Engineer: The target is a carrier domain-containing protein from Paenibacillus: MAELLERRVKEILSSHVDIAVDIDRLEEDAQLDSIGVNSINFIRTVLDIEGEFAFQFDIDFLGYESFGTVSALVSYVRQNAS

The starting nanobody, numbered sequentially along its chain, is: QVQLVESGGGLVQPGGSLRLSCAASGFIFGILLMGWYRQAPGKQRELVARFALDGRTYYADSVKGRFTISGDNAKNTVYLQMNSLKPEDTAVYYCNALAVPDDTGSSSEPYWGQGTQVTVSS

Backbone model:
Amino acid sequence: MAELLERRVKEILSSHVDIAVDIDRLEEDAQLDSIGVNSINFIRTVLDIEGEFAFQFDIDFLGYESFGTVSALVSYVRQNAS
Amino acid sequence: QVQLVESGGGLVQPGGSLRLSCAASGFIFGILLMGWYRQAPGKQRELVARFALDGRTYYADSVKGRFTISGDNAKNTVYLQMNSLKPEDTAVYYCNALAVPDDTGSSSEPYWGQGTQVTVSS
Repeated sequence: MAELLERRVKEILSSHVDIAVDIDRLEEDAQLDSIGVNSINFIRTVLDIEGEFAFQFDIDFLGYESFGTVSALVSYVRQNAS
Repeated sequence: QVQLVESGGGLVQPGGSLRLSCAASGFIFGILLMGWYRQAPGKQRELVARFALDGRTYYADSVKGRFTISGDNAKNTVYLQMNSLKPEDTAVYYCNALAVPDDTGSSSEPYWGQGTQVTVSS
């Protein structure tokens, strides 16, 4: 349920960054830019999340800077996933 | 400086068609998303259709099957073909682009057009 959603979001994130990310050791408060997220791979992450969880990100949340951390992104997805 | 220039709005009868265009002018390194939002009086702006850097498209349920978004990446232009128009489609339509200032992708910036009125009325 909530643990499965968090793991899927982390897996999607890790699939788009250029550096290796051990999702089992990834702390929820990890900064998105510290794990290699940038604006280009973040949009790819968003598009995959939108497809998997059947919603569209608000225009104000298309930048990773709006979240800051992995946990903030996961919370946003949890709030909007159907 | 980057400007989005919209065209193609106007007044049409129900069942009619319009084609909106949005061209980005100025210095642009790369576009991540381009799309159309609309806002009717007293309502919140809503996403109508979106074209992504990898070719994926999105359509709001209210316009699926009637509207088609397409892009010409060489010209930094997106089009919205609107068919079978209904009075409920009446709104100001805004072009939007999310673009990066350089090819590092370290940040991105949203750009908005001035809007073009679409009115569907007999």

Analyst: Every structure and every effect on binding here is a computational prediction, not a measurement.

Engineer: The first variant has phenylalanine in place of Leu53 in CDR2 and threonine in place of Ser106 in CDR3. Leu53 grazes target Arg44, and the backbone of Ser106 hydrogen-bonds to target Tyr64. Will these substitutions let the binder engage the target more strongly?

Analyst: Yes, more strongly by prediction, so this becomes the incumbent. Phe53 rests against target Ile40 and Arg44, and Thr106 keeps the backbone bond, though binder Arg56 loses its hydrogen bond to the backbone of target Leu47. The larger ring plausibly covers more of the helix surface, but neither substitution is isolated.

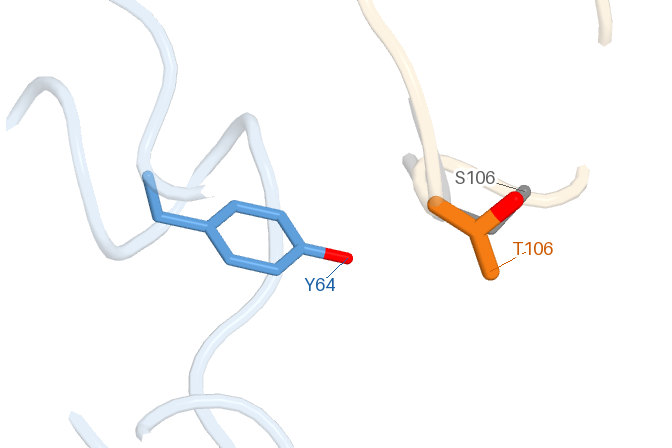
Threonine in place of Ser106 near target Tyr64, with the old side chain gray, the new one orange and the target's residues blue. Only one of the repeated predictions is pictured each time, with dashes for its possible hydrogen bonds; only those that persist from model to model count as bonds in the text.

Engineer: Leu98 in CDR3 lies against target Ile43. Would asparagine in its place hurt the binder's grip?

Analyst: Yes, it would weaken predicted binding. Asn98 still meets Ile43, but the contacts around it shift: despite some gains, binder Phe53 loses its packing against target Ile40 and Arg44, and binder Leu33 leaves target Leu62. A polar amide is probably a poor partner for this hydrophobic patch.

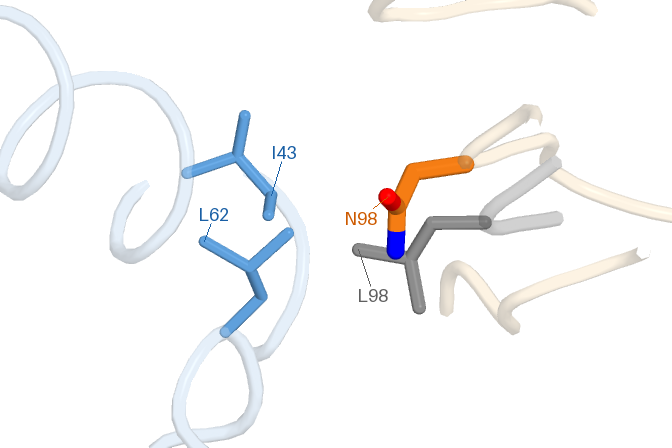
Asparagine in place of Leu98, with target Ile43 and Leu62.

Engineer: Leu32 in CDR1 nestles against target Ser39, Ile40 and Ile43. Is binding diminished with phenylalanine in its place?

Analyst: Yes, it is predicted to be diminished. The ring reaches the same residues, and some contacts form elsewhere, but binder Leu33 loses target Ile43 and framework Tyr37 loses target Ile59. The extra bulk may prop the neighbouring surfaces apart.

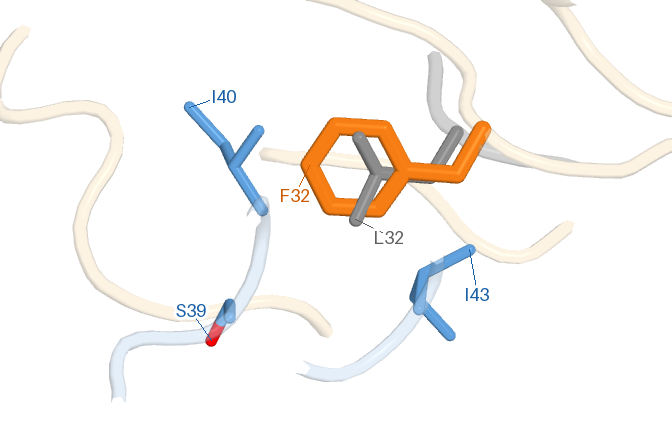
Phenylalanine in place of Leu32, with target Ser39, Ile40 and Ile43.

Engineer: The backbone of Ser107 in CDR3 hydrogen-bonds to target Ser39. What does glutamate in its place do to the strength of the complex?

Analyst: Nothing notable is predicted, and the incumbent stays. Glu107 only brushes target Ser39 and Glu65. The lost bond and the nearby like charge seem to cost little, perhaps because the side chain can turn toward water.

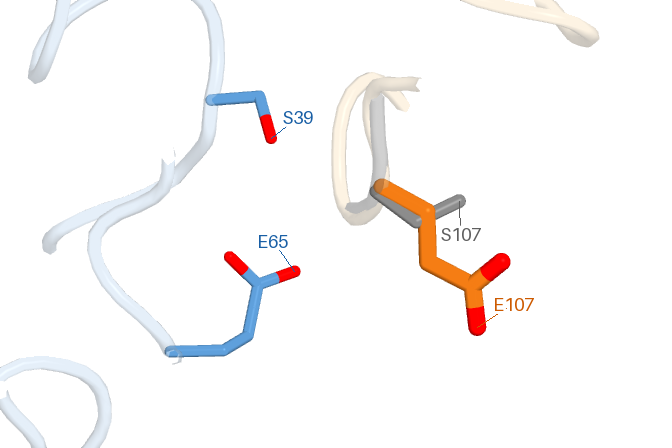
Glutamate in place of Ser107, with target Ser39 and Glu65.

Engineer: Val100 in CDR3 just reaches target Ile40. Will leucine in its place make the binder hold more strongly?

Analyst: Yes, the modelled hold is stronger, and Leu100 is carried forward. It sits firmly against Ile40, while a hydrogen bond to target Ser39 shifts from the backbone of binder Ser108 to that of Gly105. Leucine's longer reach likely closes a gap between hydrophobic side chains.

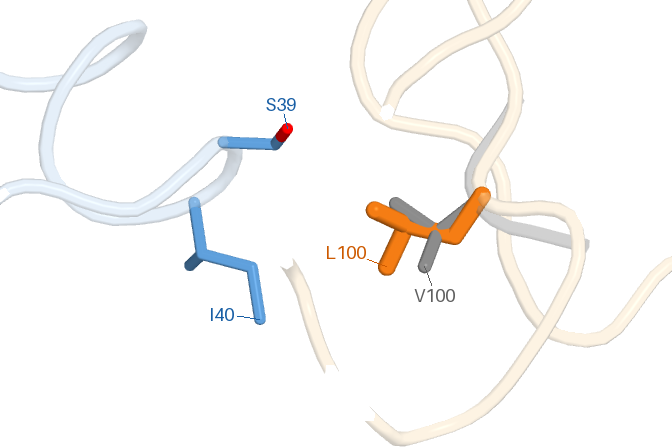
Leucine in place of Val100, with target Ser39 and Ile40.

Engineer: Asp103 in CDR3 has no lasting contact with the target. Would glutamate in its place hurt the grip?

Analyst: No, predicted binding holds steady, and the incumbent is kept. Glu103 finds no partner either, so lengthening the side chain while keeping its charge presumably changes little.

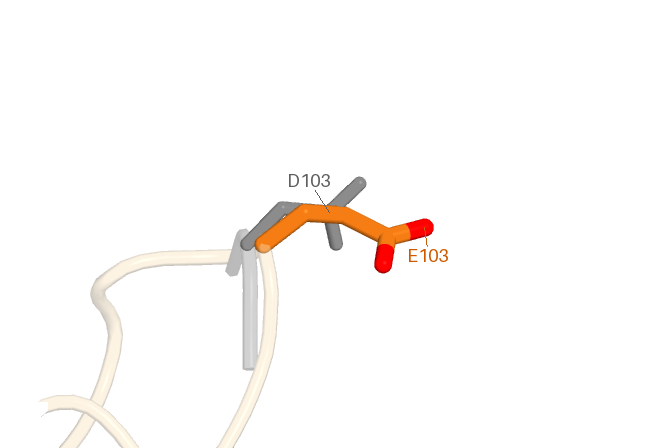
Glutamate in place of Asp103, with no target residue near enough to draw.

Engineer: Next come aspartate in place of Leu33 in CDR1 and leucine in place of Phe53. Leu33 contacts target Ile43 and Leu62, and in the incumbent Phe53 covers target Ile40, Ile43 and Arg44. Is binding diminished?

Analyst: Yes, greatly diminished in the prediction. The binder has no reliable placement, so there are no new contacts to read. Burying a charge against Ile43 and Leu62 is the likelier problem, since the starting design docks with Leu53, but the two effects are not separated.

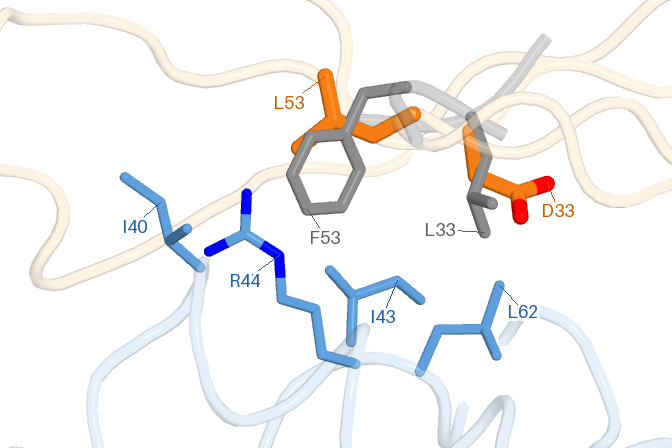
Aspartate in place of Leu33 and leucine in place of Phe53, with target Ile40, Ile43, Arg44 and Leu62.

Engineer: Now leucine in place of Phe53 is paired with leucine in place of Asn96, a CDR3 residue that skims target Ile59. What does that do to the complex?

Analyst: It is predicted to weaken it. Leu53 keeps only a glancing contact with target Arg44. Leu96 settles against Ile59, but binder Tyr37 loses that same partner. The result fits a useful role for the ring at position 53, though Leu96 may share the blame.

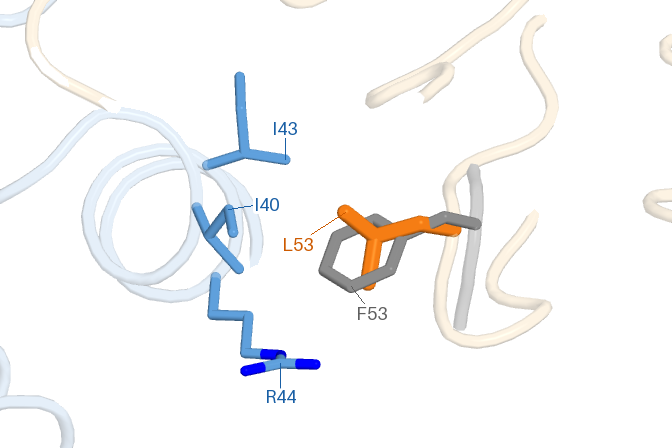
Leucine in place of Phe53, with target Ile40, Ile43 and Arg44.

Engineer: Asp54 in CDR2 grazes target Leu47, and Ser108 in CDR3 lightly meets target Ser39, Gly63 and Glu65. Will glutamate in place of Asp54 with proline in place of Ser108 engage the target more strongly?

Analyst: No, less strongly, as computed. Glu54 leans on Leu47, Pro108 leans on Ser39, and binder Ser107 bonds to Glu65. However, binder Leu32 and Leu100 both lose target Ile40, and Gly105 loses its bond to the backbone of Ser39. Proline may distort the loop, although Glu54 could also contribute.

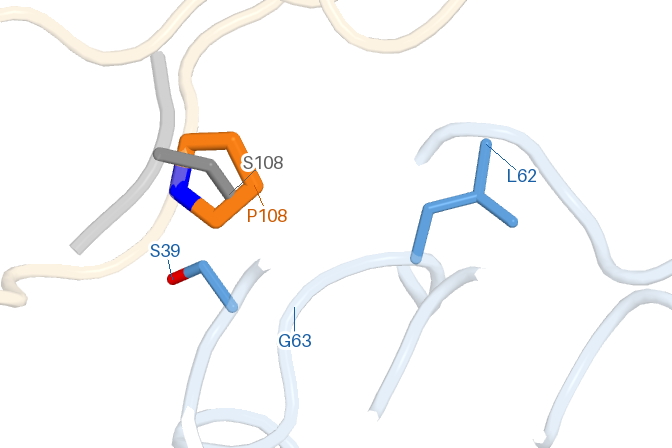
Proline in place of Ser108, with target Ser39, Leu62 and Gly63.

Engineer: Take tyrosine in place of Leu32, which lies against target Ser39, Ile40 and Ile43, with histidine in place of Ser108, at the edge of target Ser39. Would that hurt the grip?

Analyst: Yes, it would weaken predicted binding severely. Tyr32 keeps those neighbours and His108 hydrogen-bonds to Ser39, but binder Gly105 loses its bonds to Ser39 and Leu33 loses target Leu62. Together with the phenylalanine result, this suggests position 32 has little room for a ring, though histidine may add to the damage.

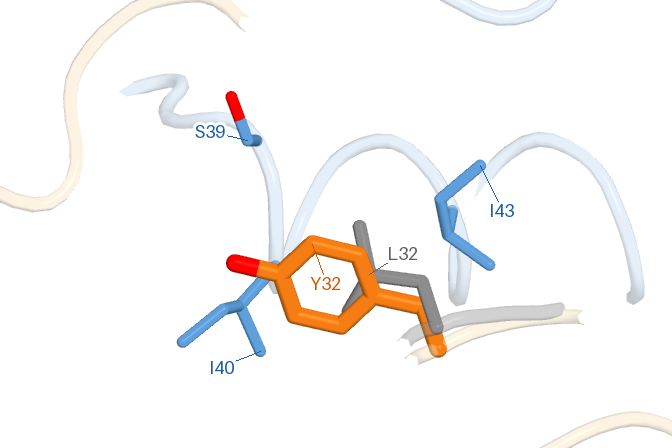
Tyrosine in place of Leu32, with target Ser39, Ile40 and Ile43.

Engineer: Arg50 in CDR2 forms a salt bridge with target Glu50. Is binding diminished with asparagine in its place?

Analyst: Yes, the predicted loss is large. Short, neutral Asn50 makes no steady contact. Binder Leu33 also comes away from target Ile43 and Leu62, and Tyr37 from target Ile59. The salt bridge probably anchors the binder in the position that lets those hydrophobic contacts form.

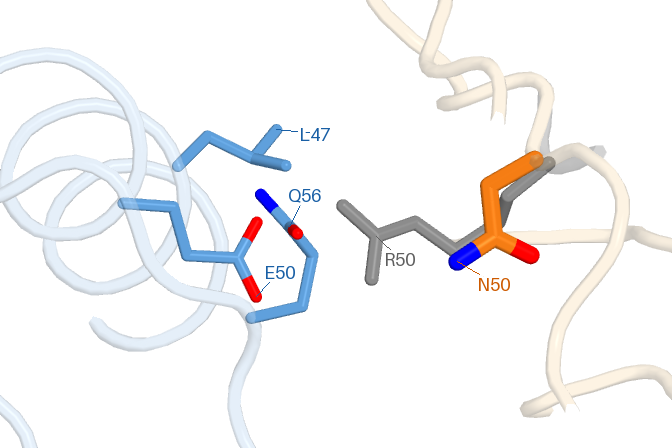
Asparagine in place of Arg50, with target Leu47, Glu50 and Gln56.

Engineer: Ala52 in CDR2 lightly contacts target Leu47, and Gly105 in CDR3 bonds through its backbone to target Ser39. What do asparagine in place of Ala52 and methionine in place of Gly105 do to the complex?

Analyst: They weaken it in the prediction. Asn52 presses against Leu47, and Met105 keeps the backbone bonds while reaching target Asn38 and Ile40, but binder Leu33 loses target Ile43. An amide beside a leucine may be unfavourable, though either substitution could be responsible.

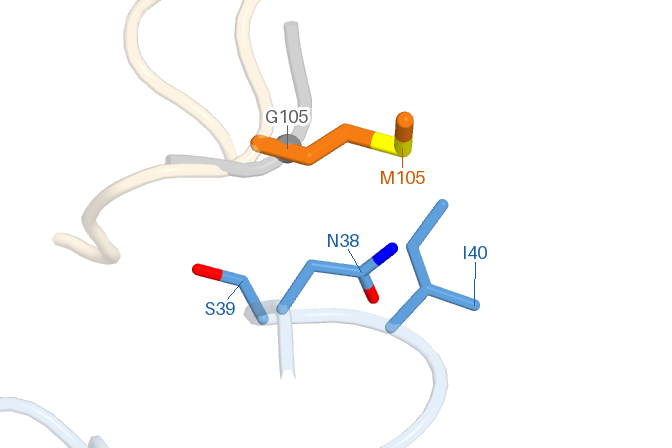
Methionine in place of Gly105, with target Asn38, Ser39 and Ile40.

Engineer: Back at Ser107, with its backbone bond to target Ser39, will phenylalanine in its place give stronger engagement?

Analyst: No, the computed strength is about the same, so serine stays. Phe107 lies against target Glu65, while binder Thr106 and Ser108 gain backbone bonds to Ser39 and Gly105 gives one up. With glutamate also tolerated, this position seems fairly indifferent to its side chain.

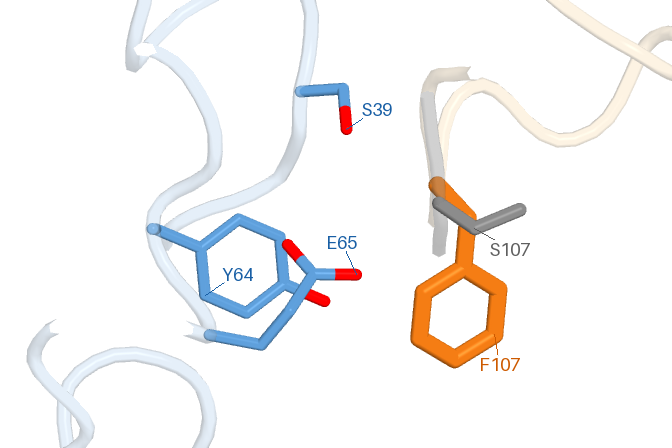
Phenylalanine in place of Ser107, with target Ser39, Tyr64 and Glu65.

Engineer: Tyr58 in CDR2 rests against target Gln56 and hydrogen-bonds to it. Would asparagine in its place, plus leucine in place of Gly105, whose backbone holds target Ser39, hurt the grip?

Analyst: No, binding is expected to hold steady, and the incumbent remains. Asn58 only skims target Leu47, Glu50 and Gln56, while Leu105 keeps the backbone bonds and adds contact with target Asn38 and Ile40. A loss and a gain may cancel, or both may matter little.

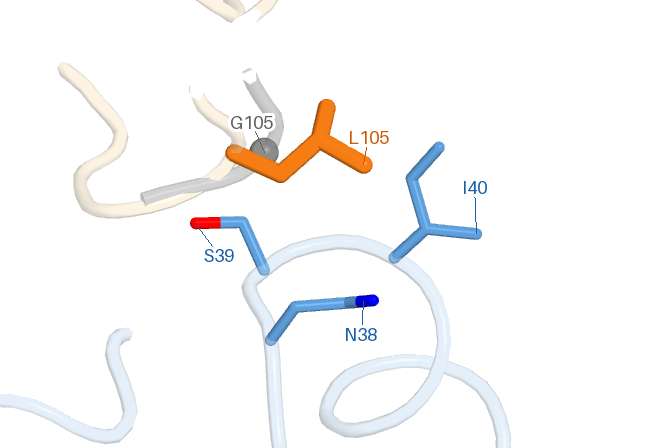
Leucine in place of Gly105, with target Asn38, Ser39 and Ile40.

Engineer: Is binding diminished with threonine in place of Gly105 and histidine in place of Ser108, the former residue bonded to target Ser39 and the latter just brushing it?

Analyst: Yes, diminished according to the prediction. Thr105 keeps the backbone bonds and meets target Asn38 and Ile40, while His108 bonds to Ser39 and rests against it and target Gly63. These added contacts do not explain the decline. Every variant that changes Ser108 fares worse, but each carries another substitution too.

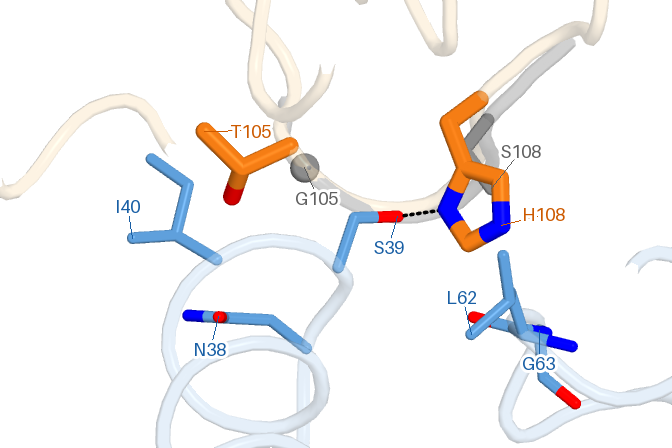
Threonine in place of Gly105 and histidine in place of Ser108, with target Asn38, Ser39, Ile40, Leu62 and Gly63.

Engineer: Pro101 in CDR3 makes no steady contact with the target. What does leucine in its place do to the complex?

Analyst: It strengthens the modelled complex, making this the incumbent. Leu101 has no steady contact either, but the loop's bonding changes. Binder Thr106 gains backbone bonds to target Ser39 and Ser107 bonds to target Glu65, while Gly105 and Ser107 each give up a bond to Ser39. Removing proline's backbone constraint may let the loop settle better.

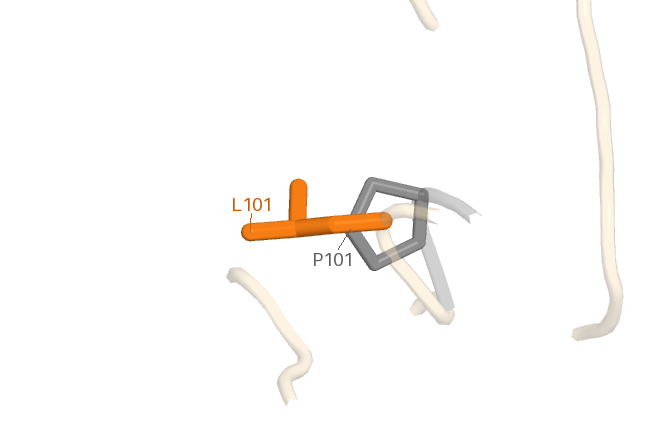
Leucine in place of Pro101, with no target residue near enough to draw.

Engineer: Leu33 contacts target Ile43 and Leu62, while Arg56 in CDR2 lies along target Leu47 and forms a salt bridge with target Asp48. Will histidine in place of Leu33 and phenylalanine in place of Arg56 engage the target more strongly?

Analyst: No, far less strongly by prediction, and no dependable docked arrangement emerges. Histidine brings polarity to a hydrophobic site, and phenylalanine cannot form the salt bridge. Either could account for it.

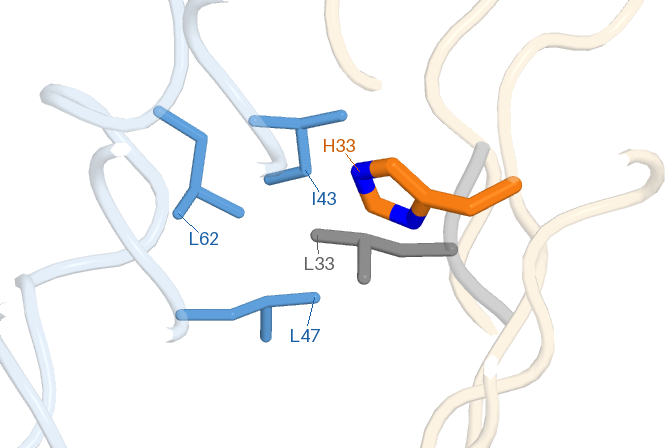
Histidine in place of Leu33, with target Ile43, Leu47 and Leu62.

Engineer: Which design is best overall?

Analyst: The one carrying Phe53, Leu100, Leu101 and Thr106. It is predicted to bind far better than the start, with a confidently modelled interface: QVQLVESGGGLVQPGGSLRLSCAASGFIFGILLMGWYRQAPGKQRELVARFAFDGRTYYADSVKGRFTISGDNAKNTVYLQMNSLKPEDTAVYYCNALALLDDTGTSSEPYWGQGTQVTVSS

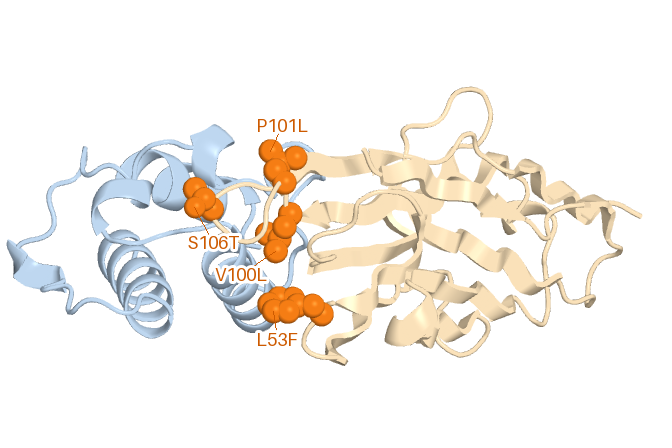
The whole final complex, with the target pale blue, the binder pale orange and the side chains that differ from the start as orange spheres.

Engineer: What does this target want from a binder?

Analyst: The predictions favor hydrophobic cover over target Ile40, Ile43 and Leu62, supplied by binder leucines at 32, 33, 98 and 100 and phenylalanine at 53. Binder Tyr37, Asn96 and Trp112 border target Ile59. Alongside, they favor arginines facing the target's acids: binder Arg50 with Glu50 and, on less direct evidence, binder Arg56 with Asp48. CDR3 does best with leucine rather than proline at 101, and with residues 105 to 108 hydrogen-bonding around target Ser39, Tyr64 and Glu65.

Binder positions 103 and 107 tolerate the substitutions tried. The predictions argue against rings at 32, a polar side chain at 98 and removal of Arg50. From paired substitutions only, they also discourage polar or charged residues at 33 and proline or histidine at 108. Added contacts alone do not ensure better predicted binding, especially when they displace the hydrophobic ones already there.